The target is a MerR family transcriptional regulator from Rummeliibacillus pycnus, possibly a single domain of it: MKIGEFLEKIQSTKDTIRYYEELSLIEPLTKGDKRDYTEKDMNDFYIIKEMESLGLTIREIQTIFHIKRSAGFHSPSLLQDIQDKINGNIRKIESIEKELSIRKMKLNCLLSKLENLHNRD

The starting design is a 79-residue minibinder: MSDKTADELIAEIREVLPEVKAFAERGDLRLPAKSARLIALRREAEEKASTEEQREAVADLDDQGWYAFMDGLKRIREQ

Co-folded model of the target and the binder:
């Protein structure tokens, strides 16, 4: 399908798709000088979006796609890389949770102090 | 190395792939043990592929497994 129909089906923009093509994340076939987008390109797009929603960086997604293309979808190296990236993202989330918990505790302490001053006076 | 042609190896991948896809879609922990033959077939088929059609067939079959695997992981995550 042409780029216009493709963008409509995936609900995305030309700039986004050109960016993913530049990064070799999406690799459409060509007929002459025209790009021919297929269901493969739609599925690759949805996988990229899924990985982004899990907090993976574009660099991490590129590494996963590179390993998949060189070693295959079921290779131990691909499975290990995906596991490593998921574990890394969980650790990042745990660090953010800790920071937010400390911030919440400080705000509760401040609120308690303000309430005590208000109630006395 | 086998005496098989690229087309024969591609045909074997087509025979093995459905079982591997079914395990991948379920998130089955036995996936690596069932996949060893598929890894070997893919590697040899890529080495022997001499036409763009043969290379595209190998890539397409690998993509089918990959999409099934990613769908399986997504389903596990959503539970």
């Amino acid at each position: 399908m042409k780029i216009g129909e493709f963008l409509e089906k995936i609900q995305s923009t030309k700039d986004t798709i050109r960016y993913y093509e530049e990064l070799s994340l999406i690799e459409p076939l060509t007929k002459g000088d025209k790009r021919d987008y297929t269901e493969k390109d739609m599925n690759d797009f949805y996988i990229i979006k899924e990985m982004e929603s899990l907090g993976l960086t574009i660099r991490e997604i590129q590494t996963i796609f590179h390993i998949k293309r060189s070693a295959g979808f079921h290779s131990p190296s691909l499975l290990q890389d995906i596991q490593d990236k998921i574990n890394g993202n969980i650790r990042k989330i745990e660090s953010i949770e800790k920071e937010l918990s400390i911030r919440k505790m400080k705000l509760n302490c401040l609120l308690s102090k303000l309430e005590n001053l208000h109630n006395r006076d | 190395m086998s005496d098989k042609t690229a087309d024969e190896l591609i045909a074997e991948i087509r025979e093995v792939l459905p079982e591997v896809k079914a395990f991948a879609e379920r998130g089955d922990l036995r996936l690596p043990a069932k996949s060893a033959r598929l890894i070997a077939l893919r590697r040899e088929a890529e080495e022997k592929a001499s036409t763009e059609e043969q290379r595209e067939a190998v890539a397409d079959l690998d993509d089918q497994g990959w999409y099934a695997f990613m769908d399986g992981l997504k389903r596990i995550r959503e539970q």

The site combines a nonpolar patch on the target's helices, including Ile47, Met51, Leu78 and Ile82, with a loop carrying Gly72, Phe73 and His74. The target's Lys40, Asp44, Glu50 and Lys68 supply charges. The binder lays its third helix across the patch and meets the loop with all three helices. Every structure and binding effect described here is computed, and none has been tested by experiment.

## Variant 1: positions 63 and 67

Aspartate 63 to tryptophan with tyrosine 67 to threonine is predicted to bind far worse than the running best, the starting design. The binder's Asp63 forms salt bridges with the target's Lys40 and Lys68, while its Tyr67 lies against Ile47 and hydrogen-bonds to Asp44 and the Lys40 backbone. The mutations remove both a charge and a long polar ring, and no reliable bound arrangement emerges.

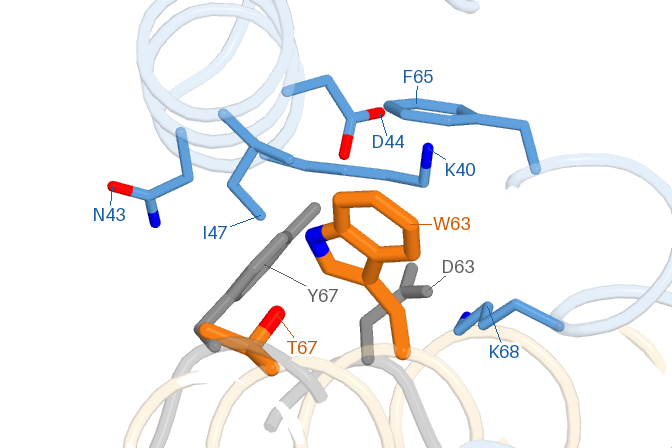
Aspartate 63 to tryptophan and tyrosine 67 to threonine, overlaid on the earlier pose near Lys40, Asp44 and Lys68, with old side chains gray, new ones orange and target residues blue. Throughout, dashed lines are the polar contacts of just the one model drawn; the description keeps to bonds found in a majority of the models.

## Variant 2: position 63

For aspartate 63 to glutamine, the predicted outcome is a large loss. Glutamine can hydrogen-bond but cannot form salt bridges with the target's two lysines, and the binder's placement becomes uncertain. Polarity alone seems insufficient here.

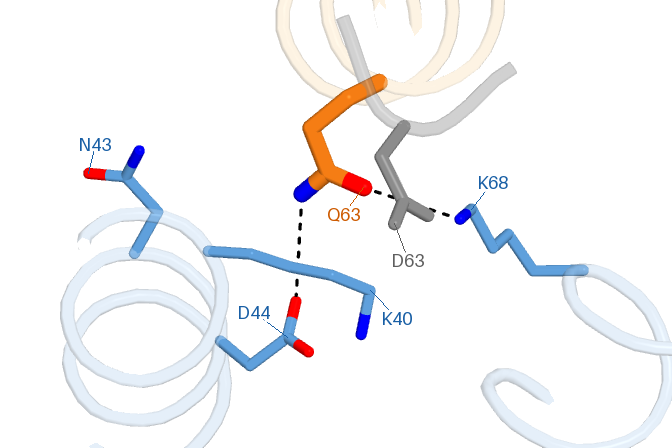
Aspartate 63 to glutamine, with the target's Lys40 and Lys68.

## Variant 3: positions 39 and 66

With isoleucine 39 to methionine and tryptophan 66 to glutamate, the modeled interface binds far worse. The binder's Ile39 touches the target's His74, while Trp66 nestles among Ile47, Met51, Ile64, Lys68, Phe73, Leu78 and Ile82. No dependable pose results. A carboxylate in such oily surroundings is the likelier cause, though neither mutation is tried alone.

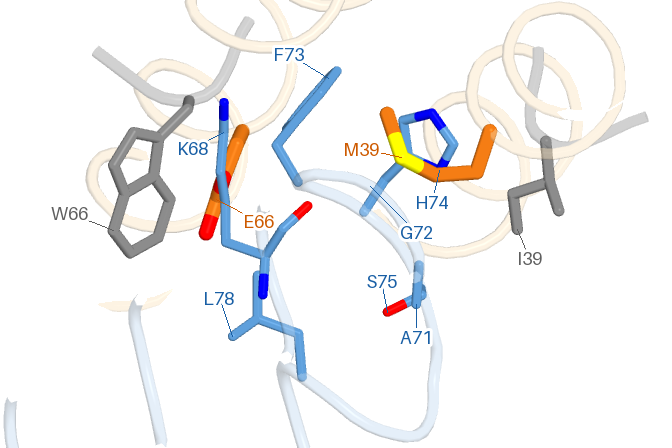
Isoleucine 39 to methionine and tryptophan 66 to glutamate, overlaid on the earlier pose near the target's Phe73, His74 and Leu78.

## Variant 4: positions 62 and 70

Aspartate 62 to tyrosine with methionine 70 to tryptophan weakens predicted affinity. The binder's Asp62 pairs with the target's Lys68 and hydrogen-bonds to the Phe73 backbone, whereas tyrosine merely leans on Lys68. Trp70 extends methionine's contact with the target's Ile47 and Met51 to Glu50 and Leu54. However, the binder shifts, and its Val20, Leu38 and Ile39 lose contacts with the loop. The wider packing apparently fails to repay these losses.

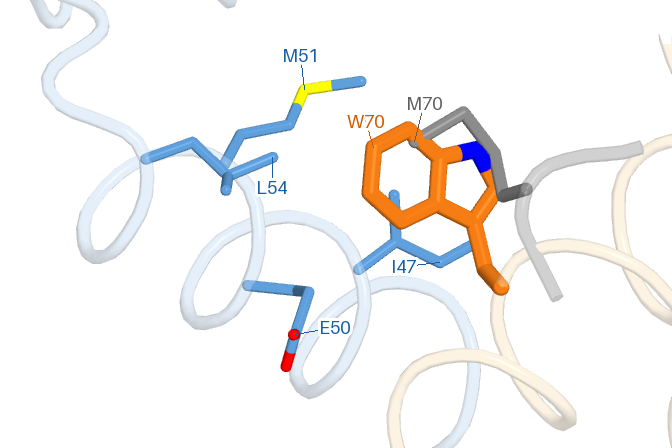
Methionine 70 to tryptophan, with the target's Ile47, Glu50, Met51 and Leu54.

## Variant 5: positions 17 and 63

The computed effect of leucine 17 to phenylalanine with aspartate 63 to isoleucine is a loss of binding. Leu17, on the binder's first helix, touches the target's Phe73, but the variant's pose is too uncertain to show whether the two rings would meet. Isoleucine offers the target's Lys40 and Lys68 no charge, which may account for the loss.

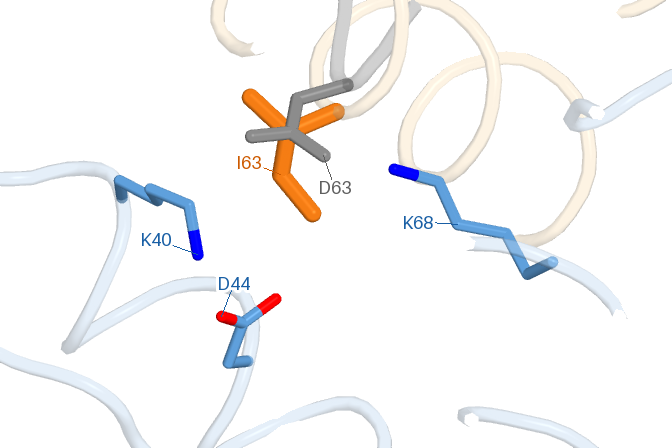
Aspartate 63 to isoleucine, overlaid on the earlier pose beside the target's Lys40 and Lys68.

## Variant 6: position 74

Were the binder to take on lysine 74 to asparagine, the expected result would be weaker binding. Both side chains touch the target's Glu50, but asparagine is shorter and neutral, so it plausibly forfeits an attraction to that acid. The binder's Arg42 also loses a hydrogen bond to the target's Arg69 backbone.

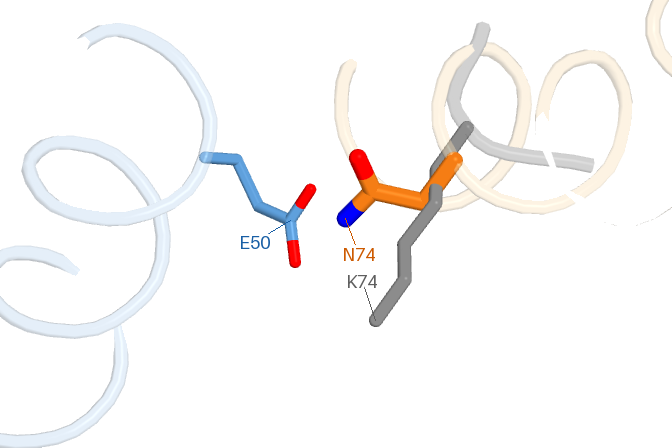
Lysine 74 to asparagine, with the target's Glu50.

## Variant 7: positions 35 and 63

Set against the running best, serine 35 to tyrosine with aspartate 63 to tyrosine is predicted to bind far worse. A bulky ring replaces the small serine beside the target's His74, and another replaces the acid between its lysines. The model finds no trustworthy placement. Losing Asp63 could suffice, so little is learned about position 35.

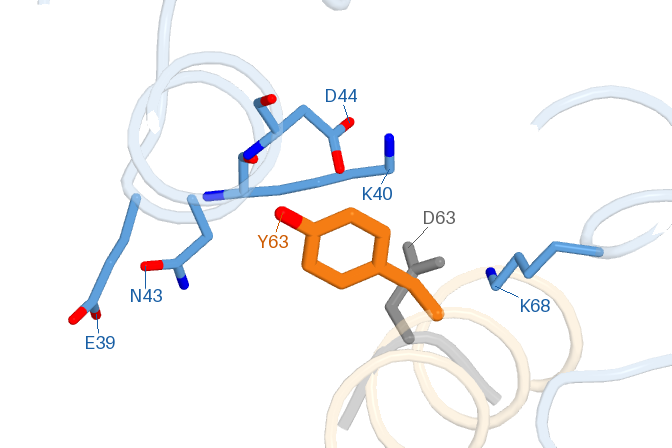
Aspartate 63 to tyrosine, overlaid on the earlier pose near the target's Lys40, Asp44 and Lys68.

## Variant 8: positions 63 and 66

The modeled outcome for aspartate 63 to glutamine with tryptophan 66 to tyrosine is a large loss. Tyrosine offers the target's nonpolar patch a smaller, more polar ring, and the pose is unresolved. Since the glutamine mutation is already very costly alone, the effect of tyrosine remains open.

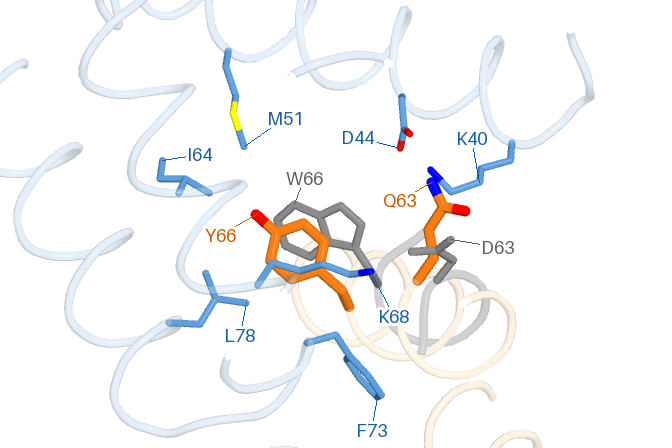
Aspartate 63 to glutamine and tryptophan 66 to tyrosine, overlaid on the earlier pose near the target's Lys40, Met51, Lys68 and Phe73.

## Variant 9: position 67

With tyrosine 67 to phenylalanine, the interface is expected to bind far worse. The ring that lies along the target's Lys40, Asn43, Asp44 and Ile47 is retained, and only the hydroxyl is removed. Even so, no convincing complex forms, suggesting that hydrogen bonding to Asp44 and the Lys40 backbone helps locate the binder.

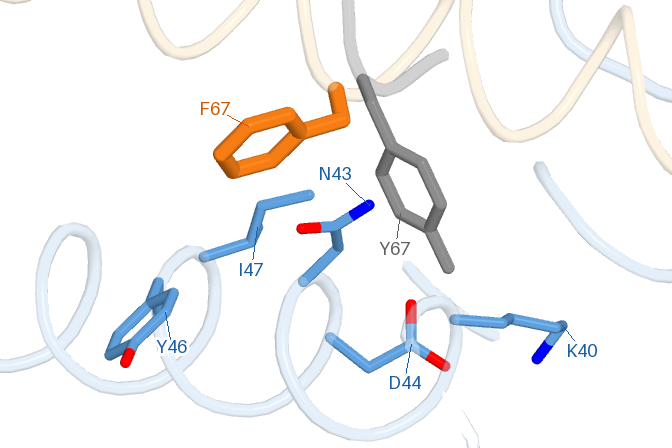
Tyrosine 67 to phenylalanine, with the target's Lys40, Asn43, Asp44 and Ile47.

## Variant 10: positions 17 and 62

Leucine 17 to phenylalanine with aspartate 62 to isoleucine sharply weakens predicted affinity. Isoleucine can neither pair with the target's Lys68 nor accept a hydrogen bond from the Phe73 backbone, and the binder has no well-defined position. The accompanying phenylalanine may also contribute.

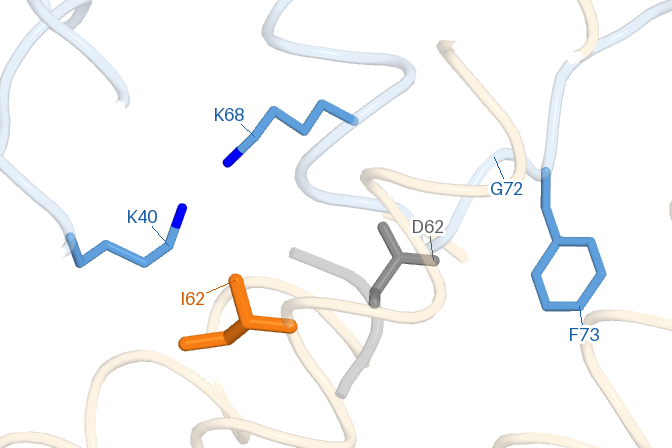
Aspartate 62 to isoleucine, with the target's Lys68, Gly72 and Phe73.

## Variant 11: position 62

The computed effect of aspartate 62 to tryptophan is a large loss of binding. A big neutral ring replaces the compact acid that links the target's Lys68 to its loop, and no secure pose is found. This lone mutation shows that the position matters, probably through charge, size or both.

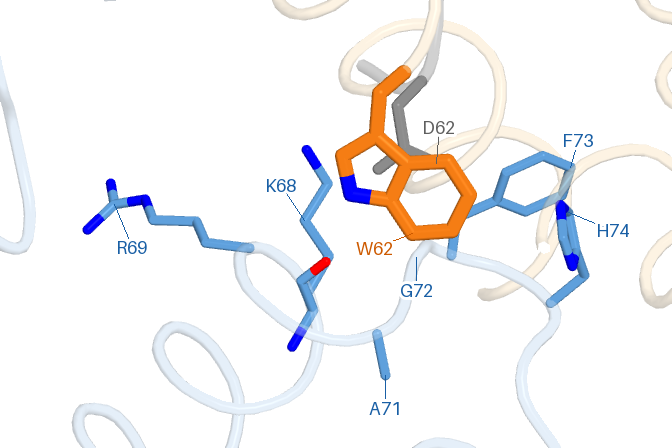
Aspartate 62 to tryptophan, overlaid on the earlier pose near the target's Lys68, Gly72 and Phe73.

## Variant 12: positions 38 and 65

Were the binder to adopt leucine 38 to threonine and glycine 65 to leucine, predicted binding would decline. Leu38 rests on the target's Phe73 and His74, whereas threonine holds no lasting contact. Leu65, like the glycine, only grazes Phe73. The binder shifts, bringing its Ile39, Arg42 and Arg43 into new loop contacts, but its Val20 leaves Phe73 and Arg42 loses its bonds to the target's backbone. The added bulk seems not to replace the lost packing.

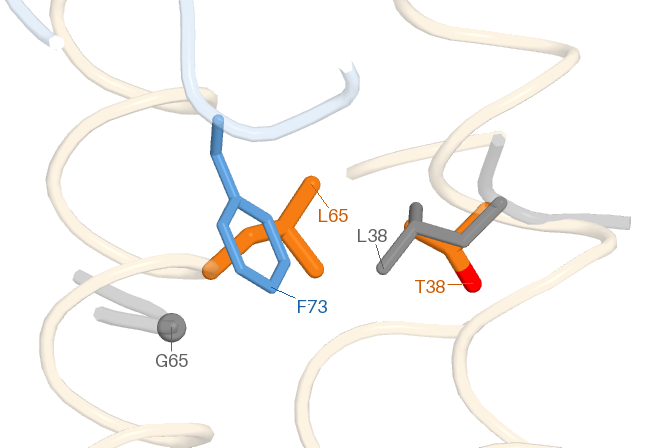
Leucine 38 to threonine and glycine 65 to leucine beside the target's Phe73, with the old binder overlaid on the new pose.

## Variant 13: position 39

Compared with the running best, isoleucine 39 to asparagine is predicted to bind about equally well and is not kept. Both side chains touch the target's His74, so this contact seems to tolerate polarity. The binder's Arg42 again loses its bond to the target's Arg69, suggesting that this bond does not explain the loss in variant 6.

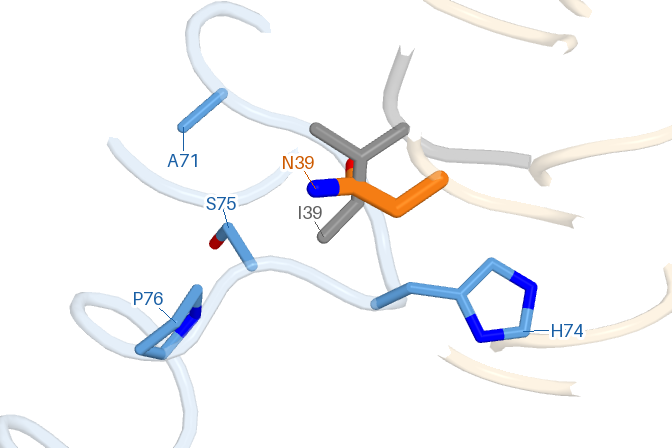
Isoleucine 39 to asparagine, with the target's His74, Ser75 and Pro76.

## Variant 14: positions 56 and 62

The predicted outcome for glutamate 56 to alanine with aspartate 62 to glutamate is a loss. Position 56 has no consistent target contact before or after. Glu62 keeps the hydrogen bond to the target's Phe73 backbone but lacks the Lys68 salt bridge. The binder's Trp66 slips off Ile64 and Ile82, although its Phe69 picks up the latter. Side-chain length appears to matter at 62, with the caveat that the alanine is not tested separately.

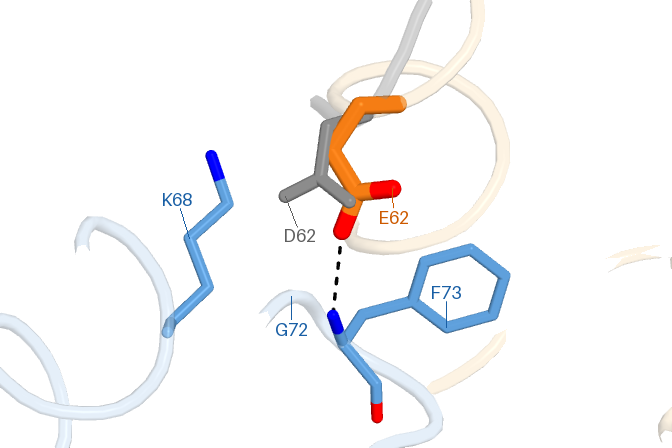
Aspartate 62 to glutamate, with the target's Lys68, Gly72 and Phe73.

## Variant 15: position 63

With aspartate 63 to isoleucine alone, the modeled interface binds far worse. A hydrocarbon replaces the partner of the target's Lys40 and Lys68, and the docking becomes unreliable. Every replacement tried here removes the negative charge, and every such variant loses. The contacts do not explain why variant 5, which also has Phe17, loses less.

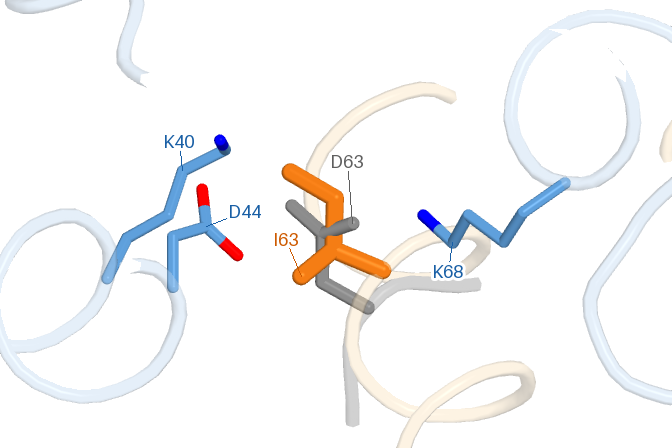
Aspartate 63 to isoleucine, overlaid on the earlier pose near the target's Lys40, Asp44 and Lys68.

## Variant 16: position 67

Tyrosine 67 to histidine greatly weakens predicted affinity. Histidine is aromatic and can hydrogen-bond, yet it yields no settled pose, perhaps because it cannot reach the target's Asp44 as tyrosine does. Together with the phenylalanine result, this suggests that the site needs both the ring and the hydroxyl at its tip.

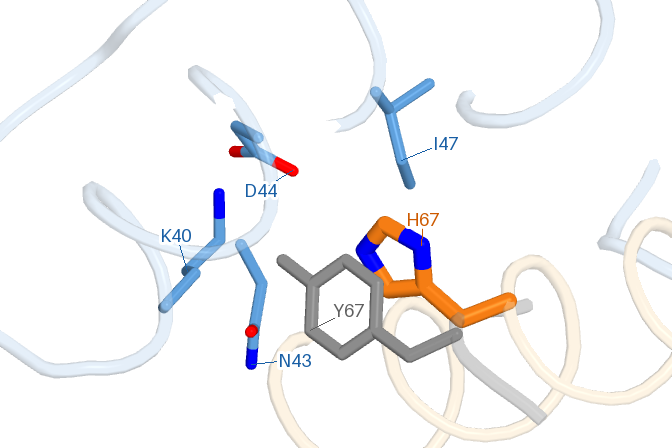
Tyrosine 67 to histidine, with the target's Lys40, Asn43, Asp44 and Ile47.

## Variant 17: position 42

The computed effect of arginine 42 to leucine is a large improvement, and this variant becomes the running best. Arg42, on the binder's second helix, touches the target's Gly72 and hydrogen-bonds to the Arg69 and Ala71 backbone. Leucine instead sits against His74. The binder's Arg43 now touches His74 and bonds to its backbone, and Ile39 reaches Phe73. Meanwhile, the binder's Val20 and Leu38 leave Phe73, and Trp66 leaves Met51.

A compact nonpolar side chain may let the helix seat better against the loop, without the cost of stripping water from arginine. Some of the same new contacts appear in variant 12, so they cannot be the whole explanation.

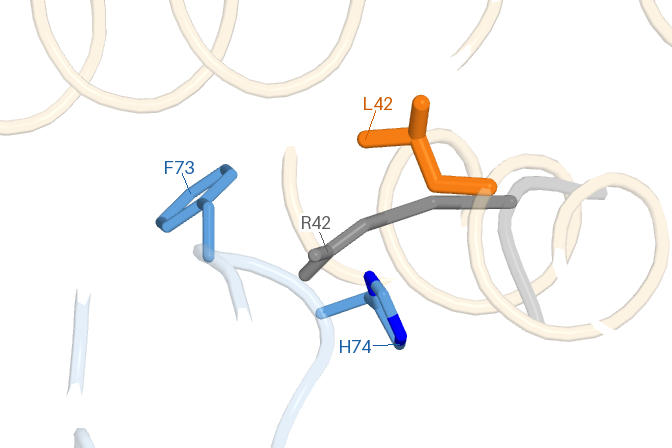
Arginine 42 to leucine beside the target's Phe73 and His74, with the old binder overlaid on the new pose.

## Variant 18: positions 39 and 74

Were the Leu42 design to take on isoleucine 39 to arginine and lysine 74 to arginine, predicted binding would improve, so both mutations are kept. Arg39 retains isoleucine's contacts with the target's Phe73 and His74, reaches Leu79, and hydrogen-bonds to the Phe73 and Ser75 backbone. Arginine suits such a loop, with a long stem for packing and a tip that donates hydrogen bonds. The binder's Arg74 stays positive and against the target's Glu50.

Elsewhere, the binder's Glu46 gains a hydrogen bond to the target's His74 as Asp62 gives one up, and Phe69 gains contact with Leu79. Arg39 makes the more visible change, but the two mutations' contributions cannot be separated.

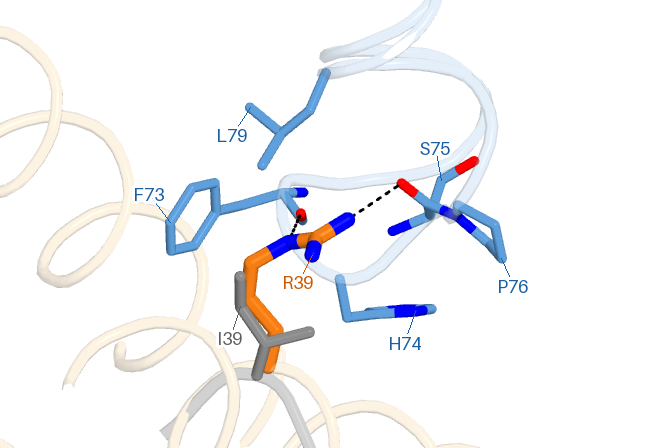
Isoleucine 39 to arginine, with the target's Phe73, His74, Ser75 and Leu79.

## The design and its site

The best design overall carries Arg39, Leu42 and Arg74. Its interface is modeled with confidence, and it is predicted to bind far better than the starting design.

Its sequence is: MSDKTADELIAEIREVLPEVKAFAERGDLRLPAKSARLRALLREAEEKASTEEQREAVADLDDQGWYAFMDGLRRIREQ

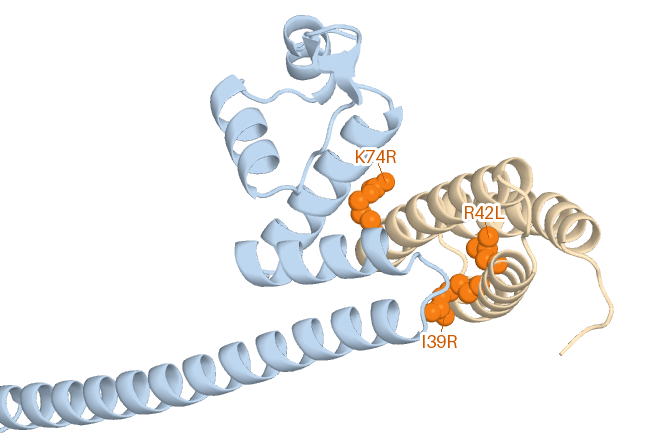
The final complex, with the target pale blue, the binder pale orange and the side chains that differ from the start as orange spheres.

On the binder's third helix, the predictions favor aspartate at both 62 and 63. Each pairs with the target's Lys68, and Asp62 also bonds to the loop backbone. They favor tyrosine at 67, packed against the target's Ile47 and hydrogen-bonded to Asp44. Trp66 covers the nonpolar patch, supported by Phe69 and Met70, although the case for it rests on its contacts and on paired mutations. A long positive side chain at 74 suits the target's Glu50, which also forms a salt bridge with the binder's Arg77.

On the second helix, the predictions favor leucine over arginine at 42, against the target's His74, with the binder's Arg43 and Glu46 supplying hydrogen bonds. Position 39 tolerates a polar residue and, in the best design, uses arginine to grip the loop backbone.

The changes to avoid are neutral replacements for either aspartate, removal of the Tyr67 hydroxyl and a short neutral residue at 74. Lengthening Asp62, burying a charge at 66 and trimming Leu38 also look unfavorable, on the weaker evidence of paired mutations.